# Designing a minibinder against a Leptospiraceae response regulatory domain-containing protein

The target was a response regulatory domain-containing protein from Leptospiraceae.

Target sequence: MKRVLIVDDNDRYANNLKSYFDSKNIPSDRAMDAKEGLALFTKNPNYDMIVSDVTMETQTSGLWMMRQIYKAGYKGILVIASTGFDVIGVMPFSSLFLPWFCGLHWMIPKVPLKQGTVEWVPTALCRGKSNPF

Starting minibinder: MSEEFARLFERLYELAKKDDKKVRRIFRVYLPYYLDIFTSYDDEKDYREYKKKIRDFYKSLFREILRETKNEEIREIAEKLLRILD

Here is the predicted structure of the unmutated complex.
């Protein structure tokens, strides 16, 4: 894994993700919202992973950004980090349907992430794996 | 508890894809409602309303499945899922 795009307008989550990837010697770029994320992706489509929030400039902007990237034929790893994933029931439905909708591979709950812990939860696309590495 | 919910829910969906066209269609009808709820929360202050919306979504989904399914294993799983939500 050579390069990651982080799309999140919240400094604490983005900085914790960056620190995680830095500890693995993986360079990361940051976009503050979906518009900037798409611009960076279009300029350099070679990211091995994209980690995005869902709600940024609009309620669904991160989700639609990922769908656009997925439909453009992106072959890398798509990841959502969300506070919604810390609620029982959200990951099961998301795991089954977001792979179809936007190519989602992994889910990261934000409560542990706020404390500096990245928990990798697979979607149905990645059953049996504990992390993307 | 949450692992049991996830396991039963995934099994329910796999059975619906294979054996129950009506239930599979119910999942597709419910997807837009799920996405609206999933995307409706963007901060960490208070999960009570969000948790209630997710629980109510699932109760509605499983009750509709129970109304329509003729598959006994789907019925048994949906009933168990409803009890977990209580």
């Amino acid at each position: 894994m050579k390069r990651v795009l982080i799309v999140d307008d919240n400094d604490r989550y983005a900085n914790n993700l960056k620190s995680y990837f830095d500890s693995k010697n993986i360079p990361s770029d940051r976009a503050m919202d979906a518009k900037e994320g798409l611009a960076l992706f279009t300029k350099n489509p070679n990211y091995d992973m994209i980690v995005s929030d869902v709600t940024m400039e609009t309620q669904t902007s991160g989700l639609w950004m990922m769908r656009q990237i997925y439909k453009a034929g992106y072959k890398g790893i798509l990841v959502i980090a969300s506070t919604g994933f810390d609620v029982i029931g959200v990951m099961p439905f998301s795991s089954l349907f977001l792979p179809w909708f936007c190519g989602l591979h992994w889910m990261i709950p934000k409560v542990p992430l706020k404390q500096g812990t990245v928990e990798w939860v697979p979607t149905a696309l990645c059953r049996g794996k504990s992390n993307p590495f | 508890m949450s692992e049991e919910f996830a396991r039963l829910f995934e099994r329910l969906y796999e059975l619906a894809k294979k054996d129950d066209k009506k239930v599979r269609r119910i999942f597709r009808v419910y997807l837009p409602y799920y996405l609206d709820i999933f995307t409706s929360y963007d901060d960490e202050k208070d999960y009570r309303e969000y948790k209630k919306k997710i629980r109510d979504f699932y109760k509605s989904l499983f009750r509709e499945i129970l109304r329509e399914t003729k598959n006994e294993e789907i019925r048994e799983i949906a009933e168990k899922l409803l009890r977990i939500l209580d």

All structures here were modelled, and every effect on binding comes from a computed interface score rather than an experiment.

## Lysine in place of Glu10, isoleucine in place of Thr39, tryptophan in place of Tyr58, isoleucine in place of Leu61

This design scored far below the starting binder, which remained the template. In the first helix, Glu10 had formed a salt bridge with the target's Arg127, where lysine now put like charges together. In the second, Ile39 kept threonine's packing but lost its hydrogen bonds to the target's Thr55 and Gln59. In the third, Trp58 moved a hydrogen bond from the backbone of the target's Gly89 to that of Ile88, and Ile61 made no steady contact. Repulsion and lost hydrogen bonds were both plausible costs, but could not be separated.

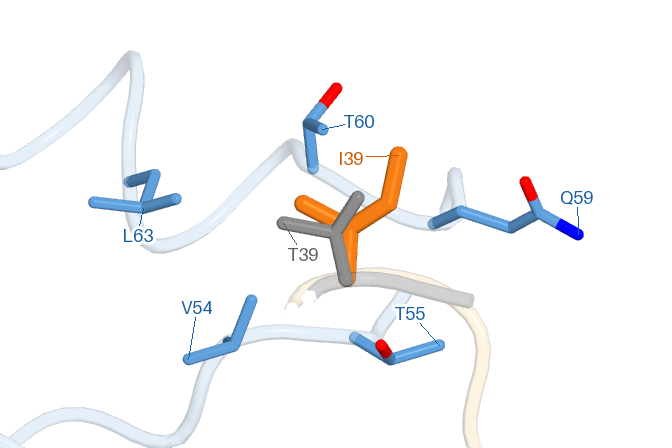
Isoleucine in place of Thr39 near the target's Val54, Thr55, Gln59 and Thr60, with the old side chain gray, the new one orange and target residues blue. Only one of the repeated predictions is pictured each time, with dashes for its possible hydrogen bonds; the text follows the consensus of the predictions, so the two can differ.

## Leucine in place of Asp42, histidine in place of Tyr58

Predicted affinity was essentially unchanged, and neither substitution was kept. Leu42, in the loop after the second helix, rested against the target's Thr55, which aspartate had only grazed. His58 preserved the hydrogen bond to the backbone of the target's Gly89 but no longer packed against Phe93. Small gains and losses may have cancelled.

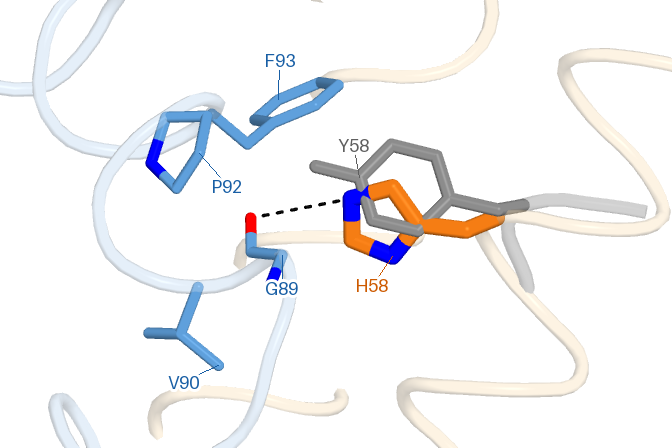
Histidine in place of Tyr58, beside the target's Gly89 and Phe93.

## Aspartate in place of Glu44

The design ranked level with the template and was set aside. This loop glutamate had only brushed the target's Lys114, and the shorter aspartate had no steady partner, so there was probably little to lose.

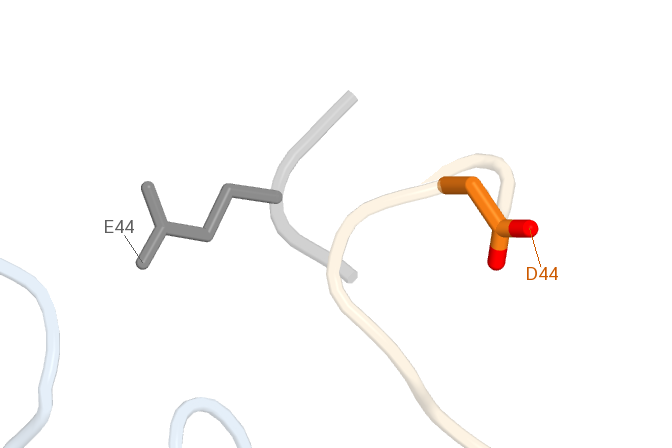
Aspartate in place of Glu44, with the old binder laid onto the new pose and no target residue close enough to draw.

## Leucine in place of Glu10, valine in place of Ser40

The pair scored about the same as the template, which stayed. Leu10 maintained contact with the target's Leu96 while giving up the salt bridge to Arg127, suggesting that the bridge was dispensable. Valine, like serine before it, scarcely reached the target's Gln59.

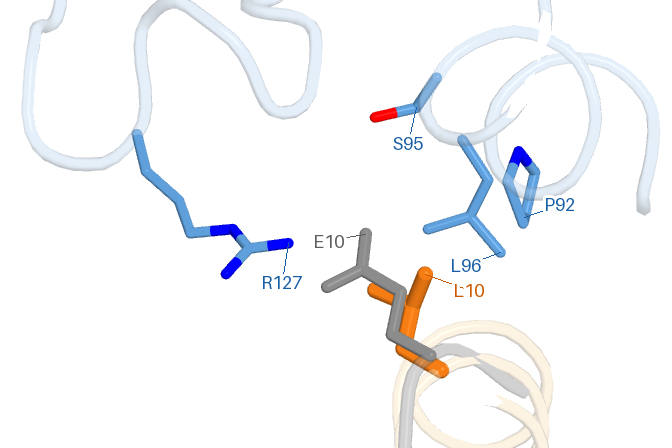
Leucine in place of Glu10, near the target's Leu96 and Arg127.

## Tryptophan in place of Ile54

Predicted affinity was much lower, and isoleucine stayed. Both residues lay against the target's Val87 and Val90 from the third helix, so the larger ring found no new partner. Farther away, the binder's Tyr13 and Phe27 lost the target's Phe97, and its Leu31 lost Trp100. The extra bulk probably shifted the binder on the target.

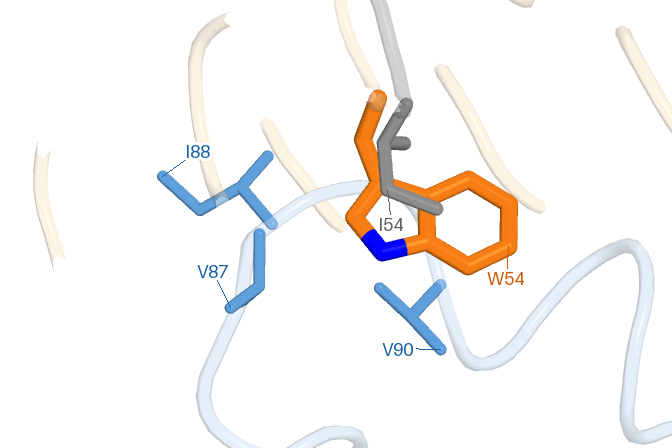
Tryptophan in place of Ile54, beside the target's Val87 and Val90.

## Phenylalanine in place of Tyr41, serine in place of Tyr47

The score hardly moved, and the template was retained. Phe41, in the loop, covered the target's Thr83 as tyrosine had. Ser47, in the third helix, gave up the contact with the target's Val87. Neither the first hydroxyl nor the second ring appeared essential.

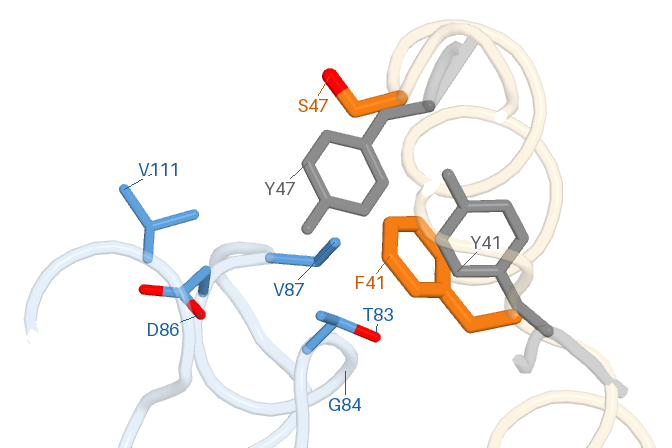
Phenylalanine in place of Tyr41 and serine in place of Tyr47, near the target's Thr83 and Val87.

## Arginine in place of Lys51

This design ranked alongside the template and was not adopted. Either long, basic side chain could lean from the third helix onto the target's Val87, presumably through its aliphatic stem. The binder's Asp43 gained a hydrogen bond to the target's Tyr13, without evident benefit.

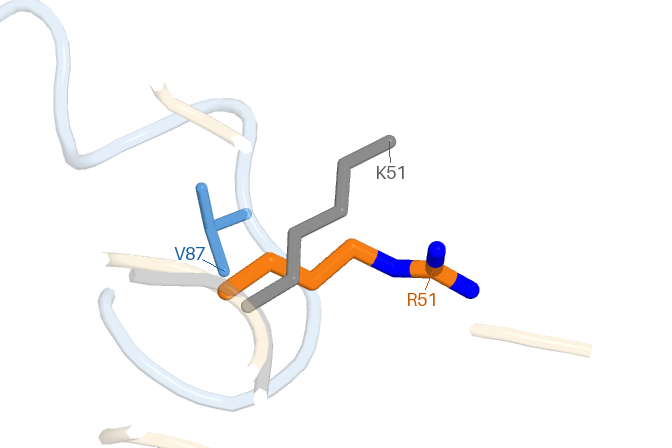
Arginine in place of Lys51, beside the target's Val87.

## Glutamine in place of Glu10, phenylalanine in place of Leu35, leucine in place of Ser40, arginine in place of Lys51

Predicted affinity was comparable to the template's, and nothing was carried forward. Leu35, in the second helix, had hardly met the target, whereas phenylalanine reached its Thr60, Leu63, Trp64, Phe97 and Phe101. Gln10 lost the salt bridge, Leu40 stayed peripheral, and Arg51 still lay on the target's Val87. Meanwhile the binder's Tyr13 and Phe27 came away from the target's Phe97, and Leu31 from Trp100, so new packing may simply have replaced old.

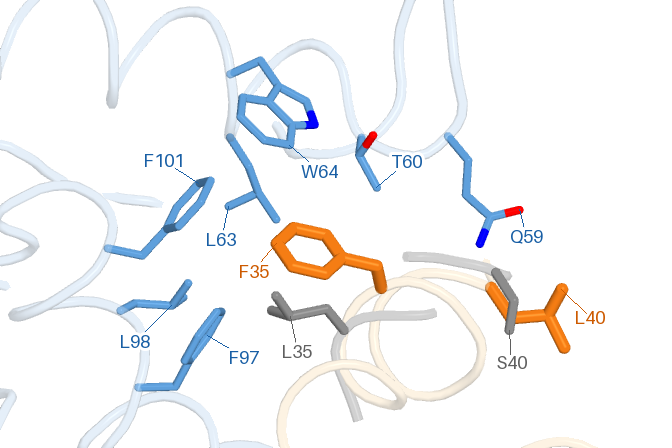
Phenylalanine in place of Leu35 and leucine in place of Ser40, with the target's Gln59, Leu63, Trp64, Phe97 and Phe101.

## Phenylalanine in place of Tyr13

The design was inferior by the score and was dropped. From the binder's first helix, phenylalanine packed against the target's Leu96 and Phe97 just as tyrosine had. The contacts did not explain the loss, although a ring with a polar group might suit this position better.

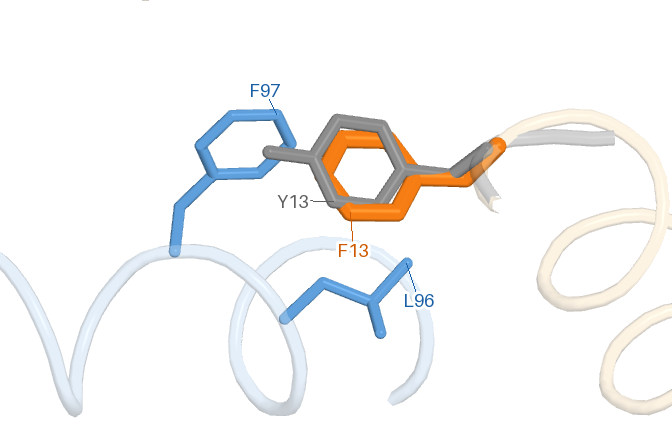
Phenylalanine in place of the binder's Tyr13, beside the target's Leu96 and Phe97.

## Arginine in place of Tyr58

This substitution ranked lower, so tyrosine stayed. Arginine still touched the target's Phe93 but lost both the packing on Gly89 and the hydrogen bond to its backbone. Glycine leaves the main chain exposed, and a flat ring probably covered it better than a flexible, charged side chain could.

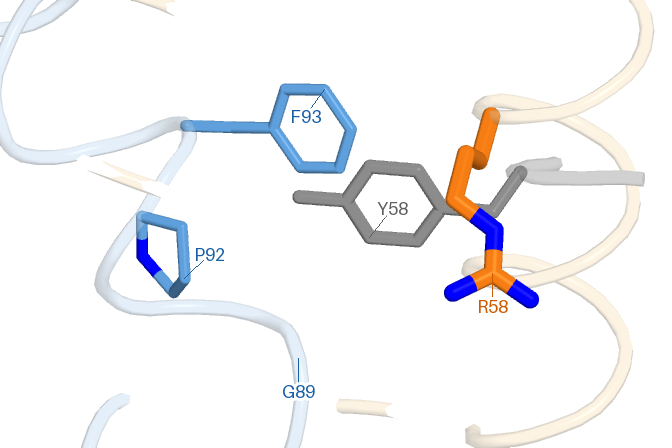
Arginine in place of Tyr58, near the target's Gly89 and Phe93.

## Phenylalanine in place of Tyr34, asparagine in place of Asp42

Predicted affinity was higher, and this design became the template. Tyr34, in the second helix, had hydrogen-bonded to the target's Ser94 and the backbone of Val90. Phenylalanine gave up those bonds and packed against Val90 and Phe93, while the binder's Leu31 also reached the target's Phe93. Asn42 made no steady contact but removed a negative charge. A purely apolar ring may have suited this greasy patch, though neither substitution was tested alone.

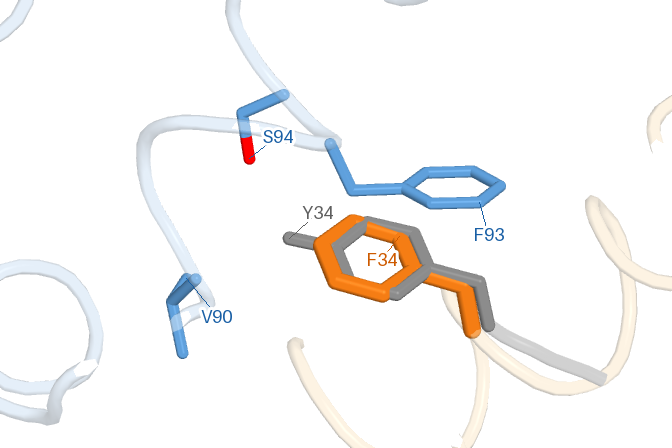
Phenylalanine in place of Tyr34, with the target's Val90, Phe93 and Ser94.

## Isoleucine in place of Tyr47

The design scored on a par with the new template and was not kept. Isoleucine took over tyrosine's contact with the target's Val87. As the earlier serine had suggested, this position seemed undemanding.

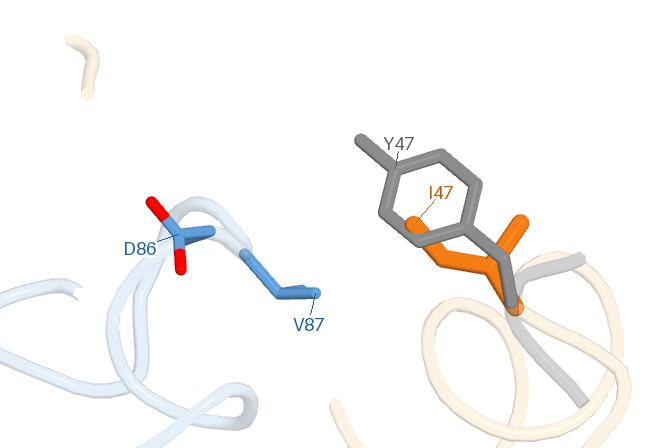
Isoleucine in place of Tyr47, near the target's Asp86 and Val87.

## Valine in place of Met1, tryptophan in place of Phe34

The pair ranked far lower and was discarded. The terminal residue, marginal before, now had no steady contact. Trp34 kept the packing on the target's Val90 and Phe93 and restored a hydrogen bond to Ser94. However, the binder's Tyr13 and Phe27 lost the target's Phe97, and its Leu31 lost Trp100. An oversized ring was the likelier cause, although it was not isolated.

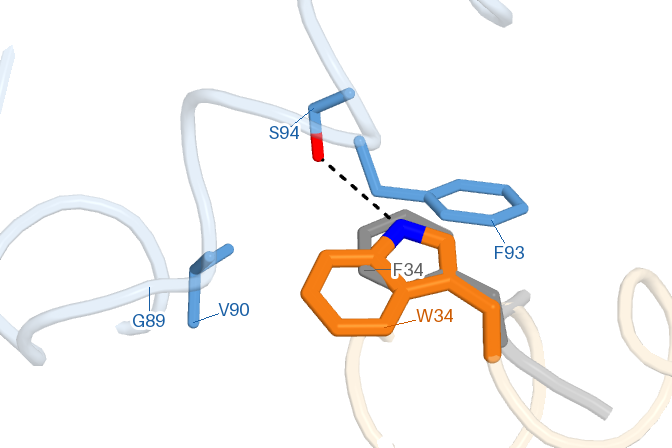
Tryptophan in place of Phe34, with the target's Val90, Phe93 and Ser94.

## Isoleucine in place of Glu10

This design was superior by the score and took over as the template. Isoleucine traded the salt bridge with the target's Arg127 for packing against Leu96, and the binder's distant Asp43 gained a hydrogen bond to the target's Thr83. An exposed salt bridge often contributes little because water competes for both partners. Yet leucine here, paired with Val40 on the earlier template, had brought no gain, so side-chain shape or context probably mattered as well as hydrophobicity.

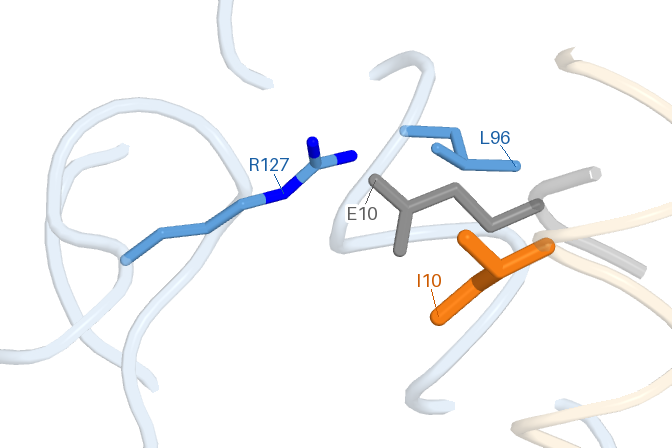
Isoleucine in place of Glu10, near the target's Leu96 and Arg127.

## Histidine in place of Tyr13, lysine in place of Val29, histidine in place of Phe38, phenylalanine in place of Tyr58

Predicted affinity stayed about level, and the template stood. The binder's His13 preserved contact with the target's Leu96 and Phe97, and position 29 remained outside the interface. In the second helix, Phe38 had nestled among the target's Val54, Ser82, Gly84, Phe85 and Val90, whereas histidine touched only Val54 and Leu63. Phe58 packed on the target's Gly89 and Phe93 without the hydrogen bond. New hydrogen bonds from the binder's Asp43 to the target's Ser82 and Thr83 may have offset these losses.

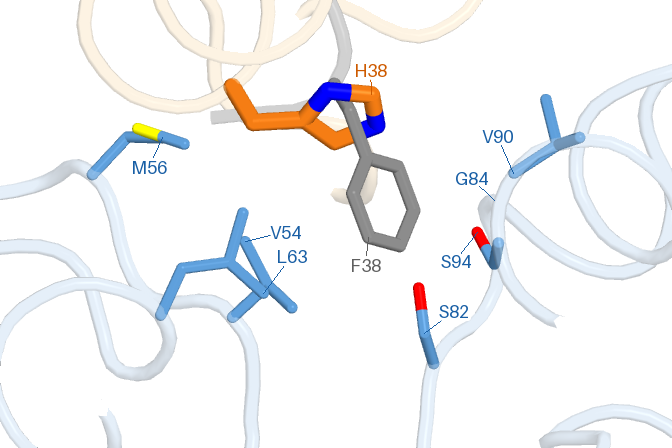
Histidine in place of Phe38, among the target's Val54, Leu63, Ser82, Gly84 and Val90.

## Histidine in place of Tyr13, arginine in place of Phe27, serine in place of Thr39, asparagine in place of Asp86

The design scored above the template and replaced it. The binder's His13 again lay on the target's Leu96 and Phe97. Arg27, in the second helix, kept phenylalanine's contact with the target's Phe97 and added Trp100, a setting where a guanidinium group can interact favorably with aromatic rings. Ser39 shed the packing on the target's Val54 and Leu63 but kept its backbone hydrogen bond to Thr55. The binder's terminal Asn86 made no steady contact.

Nearby, the binder's Ile26 gained the target's Phe93 and Phe97, while Leu31 moved off them to reach Phe101. This repacking may have helped, but no single substitution could be credited.

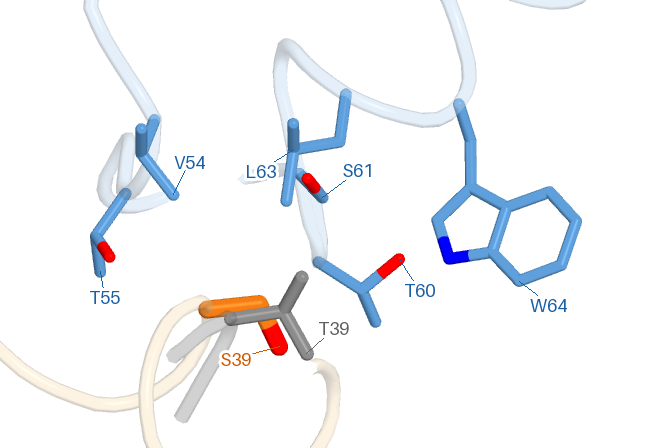
Serine in place of Thr39, near the target's Val54, Thr55 and Leu63.

## Tryptophan in place of Leu31

Predicted affinity was lower, and leucine was retained. Leucine had rested on the target's Trp100 and Phe101, and tryptophan extended to Phe93 and Phe97 as well. But the binder's Ile26 lost both of those rings, and its His13 lost the target's Phe97. The large side chain apparently displaced its neighbors from surface they already covered.

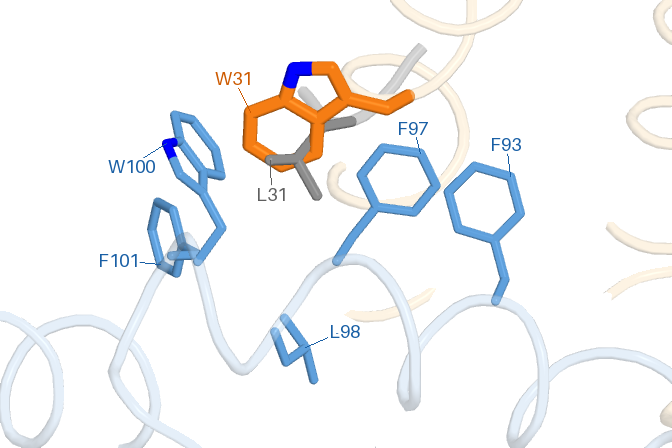
Tryptophan in place of Leu31, among the target's Phe93, Phe97, Trp100 and Phe101.

## Tryptophan in place of Phe9, arginine in place of Tyr58

This design was far inferior by the score and was not kept. It could not be docked with confidence, so its contacts were unknown. Phe9 had fitted from the first helix against the target's Pro92, Phe93 and Leu96, where tryptophan may have been too large. Arg58 had already scored lower on its own, so the loss could not be assigned to tryptophan alone.

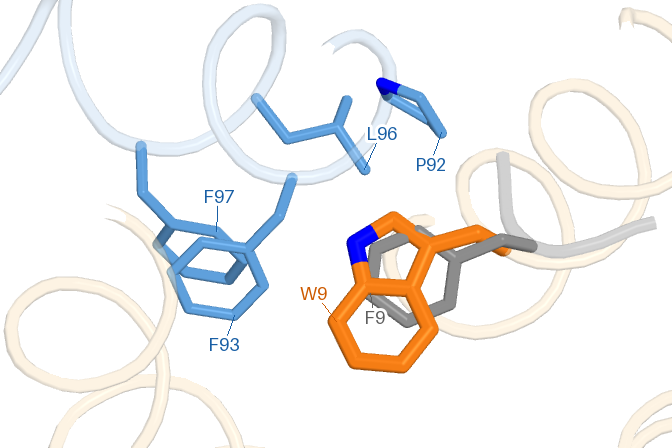
Tryptophan in place of Phe9 near the target's Pro92, Phe93 and Leu96, with the variant laid onto the earlier design's pose.

## The final design

The best design carried Ile10, His13, Arg27, Phe34, Ser39, Asn42 and Asn86. It scored far above the starting binder, and its interface was predicted with confidence.

Final sequence: MSEEFARLFIRLHELAKKDDKKVRRIRRVYLPYFLDIFSSYNDEKDYREYKKKIRDFYKSLFREILRETKNEEIREIAEKLLRILN

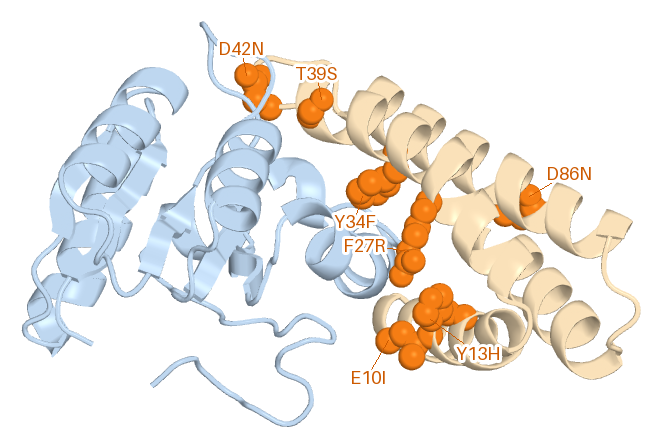
The whole final complex, with the target pale blue, the binder pale orange and side chains that differ from the start as orange spheres.

## What the target wants from a binder

The predictions favored close, largely apolar coverage of the target's surface from Val87 to Phe101. The binder's Phe5, Phe9, Phe34 and Phe57 supplied rings around the target's Pro92 and Phe93, and compact Ile54 suited its Val87 and Val90. Position 58 preferred a modest ring over the target's Gly89, with the hydrogen bond apparently optional. The target's Phe97, Trp100 and Phe101 were served by the binder's polar ring at 13, arginine at 27 and aliphatic side chains at 26, 31 and 35. Isoleucine was favored over glutamate at 10, although its contact with the target's Leu96 did not persist in the final model.

At the other end, the binder's Phe38 sat against the target's Val54 and Phe85, while Ser39, Tyr41 and Asp43 hydrogen-bonded around its Thr55 and Thr83. Binder positions 40, 44, 47 and 51 tolerated the substitutions tried.

The predictions argued against arginine at 58, phenylalanine at 13 and, less certainly, lysine at 10 beside the target's Arg127. Above all they disfavored excess bulk: every design that introduced tryptophan ranked lower, though only at 31 and 54 was it tested alone. Added contacts were no advantage when they came at the expense of the packing around the target's Phe97.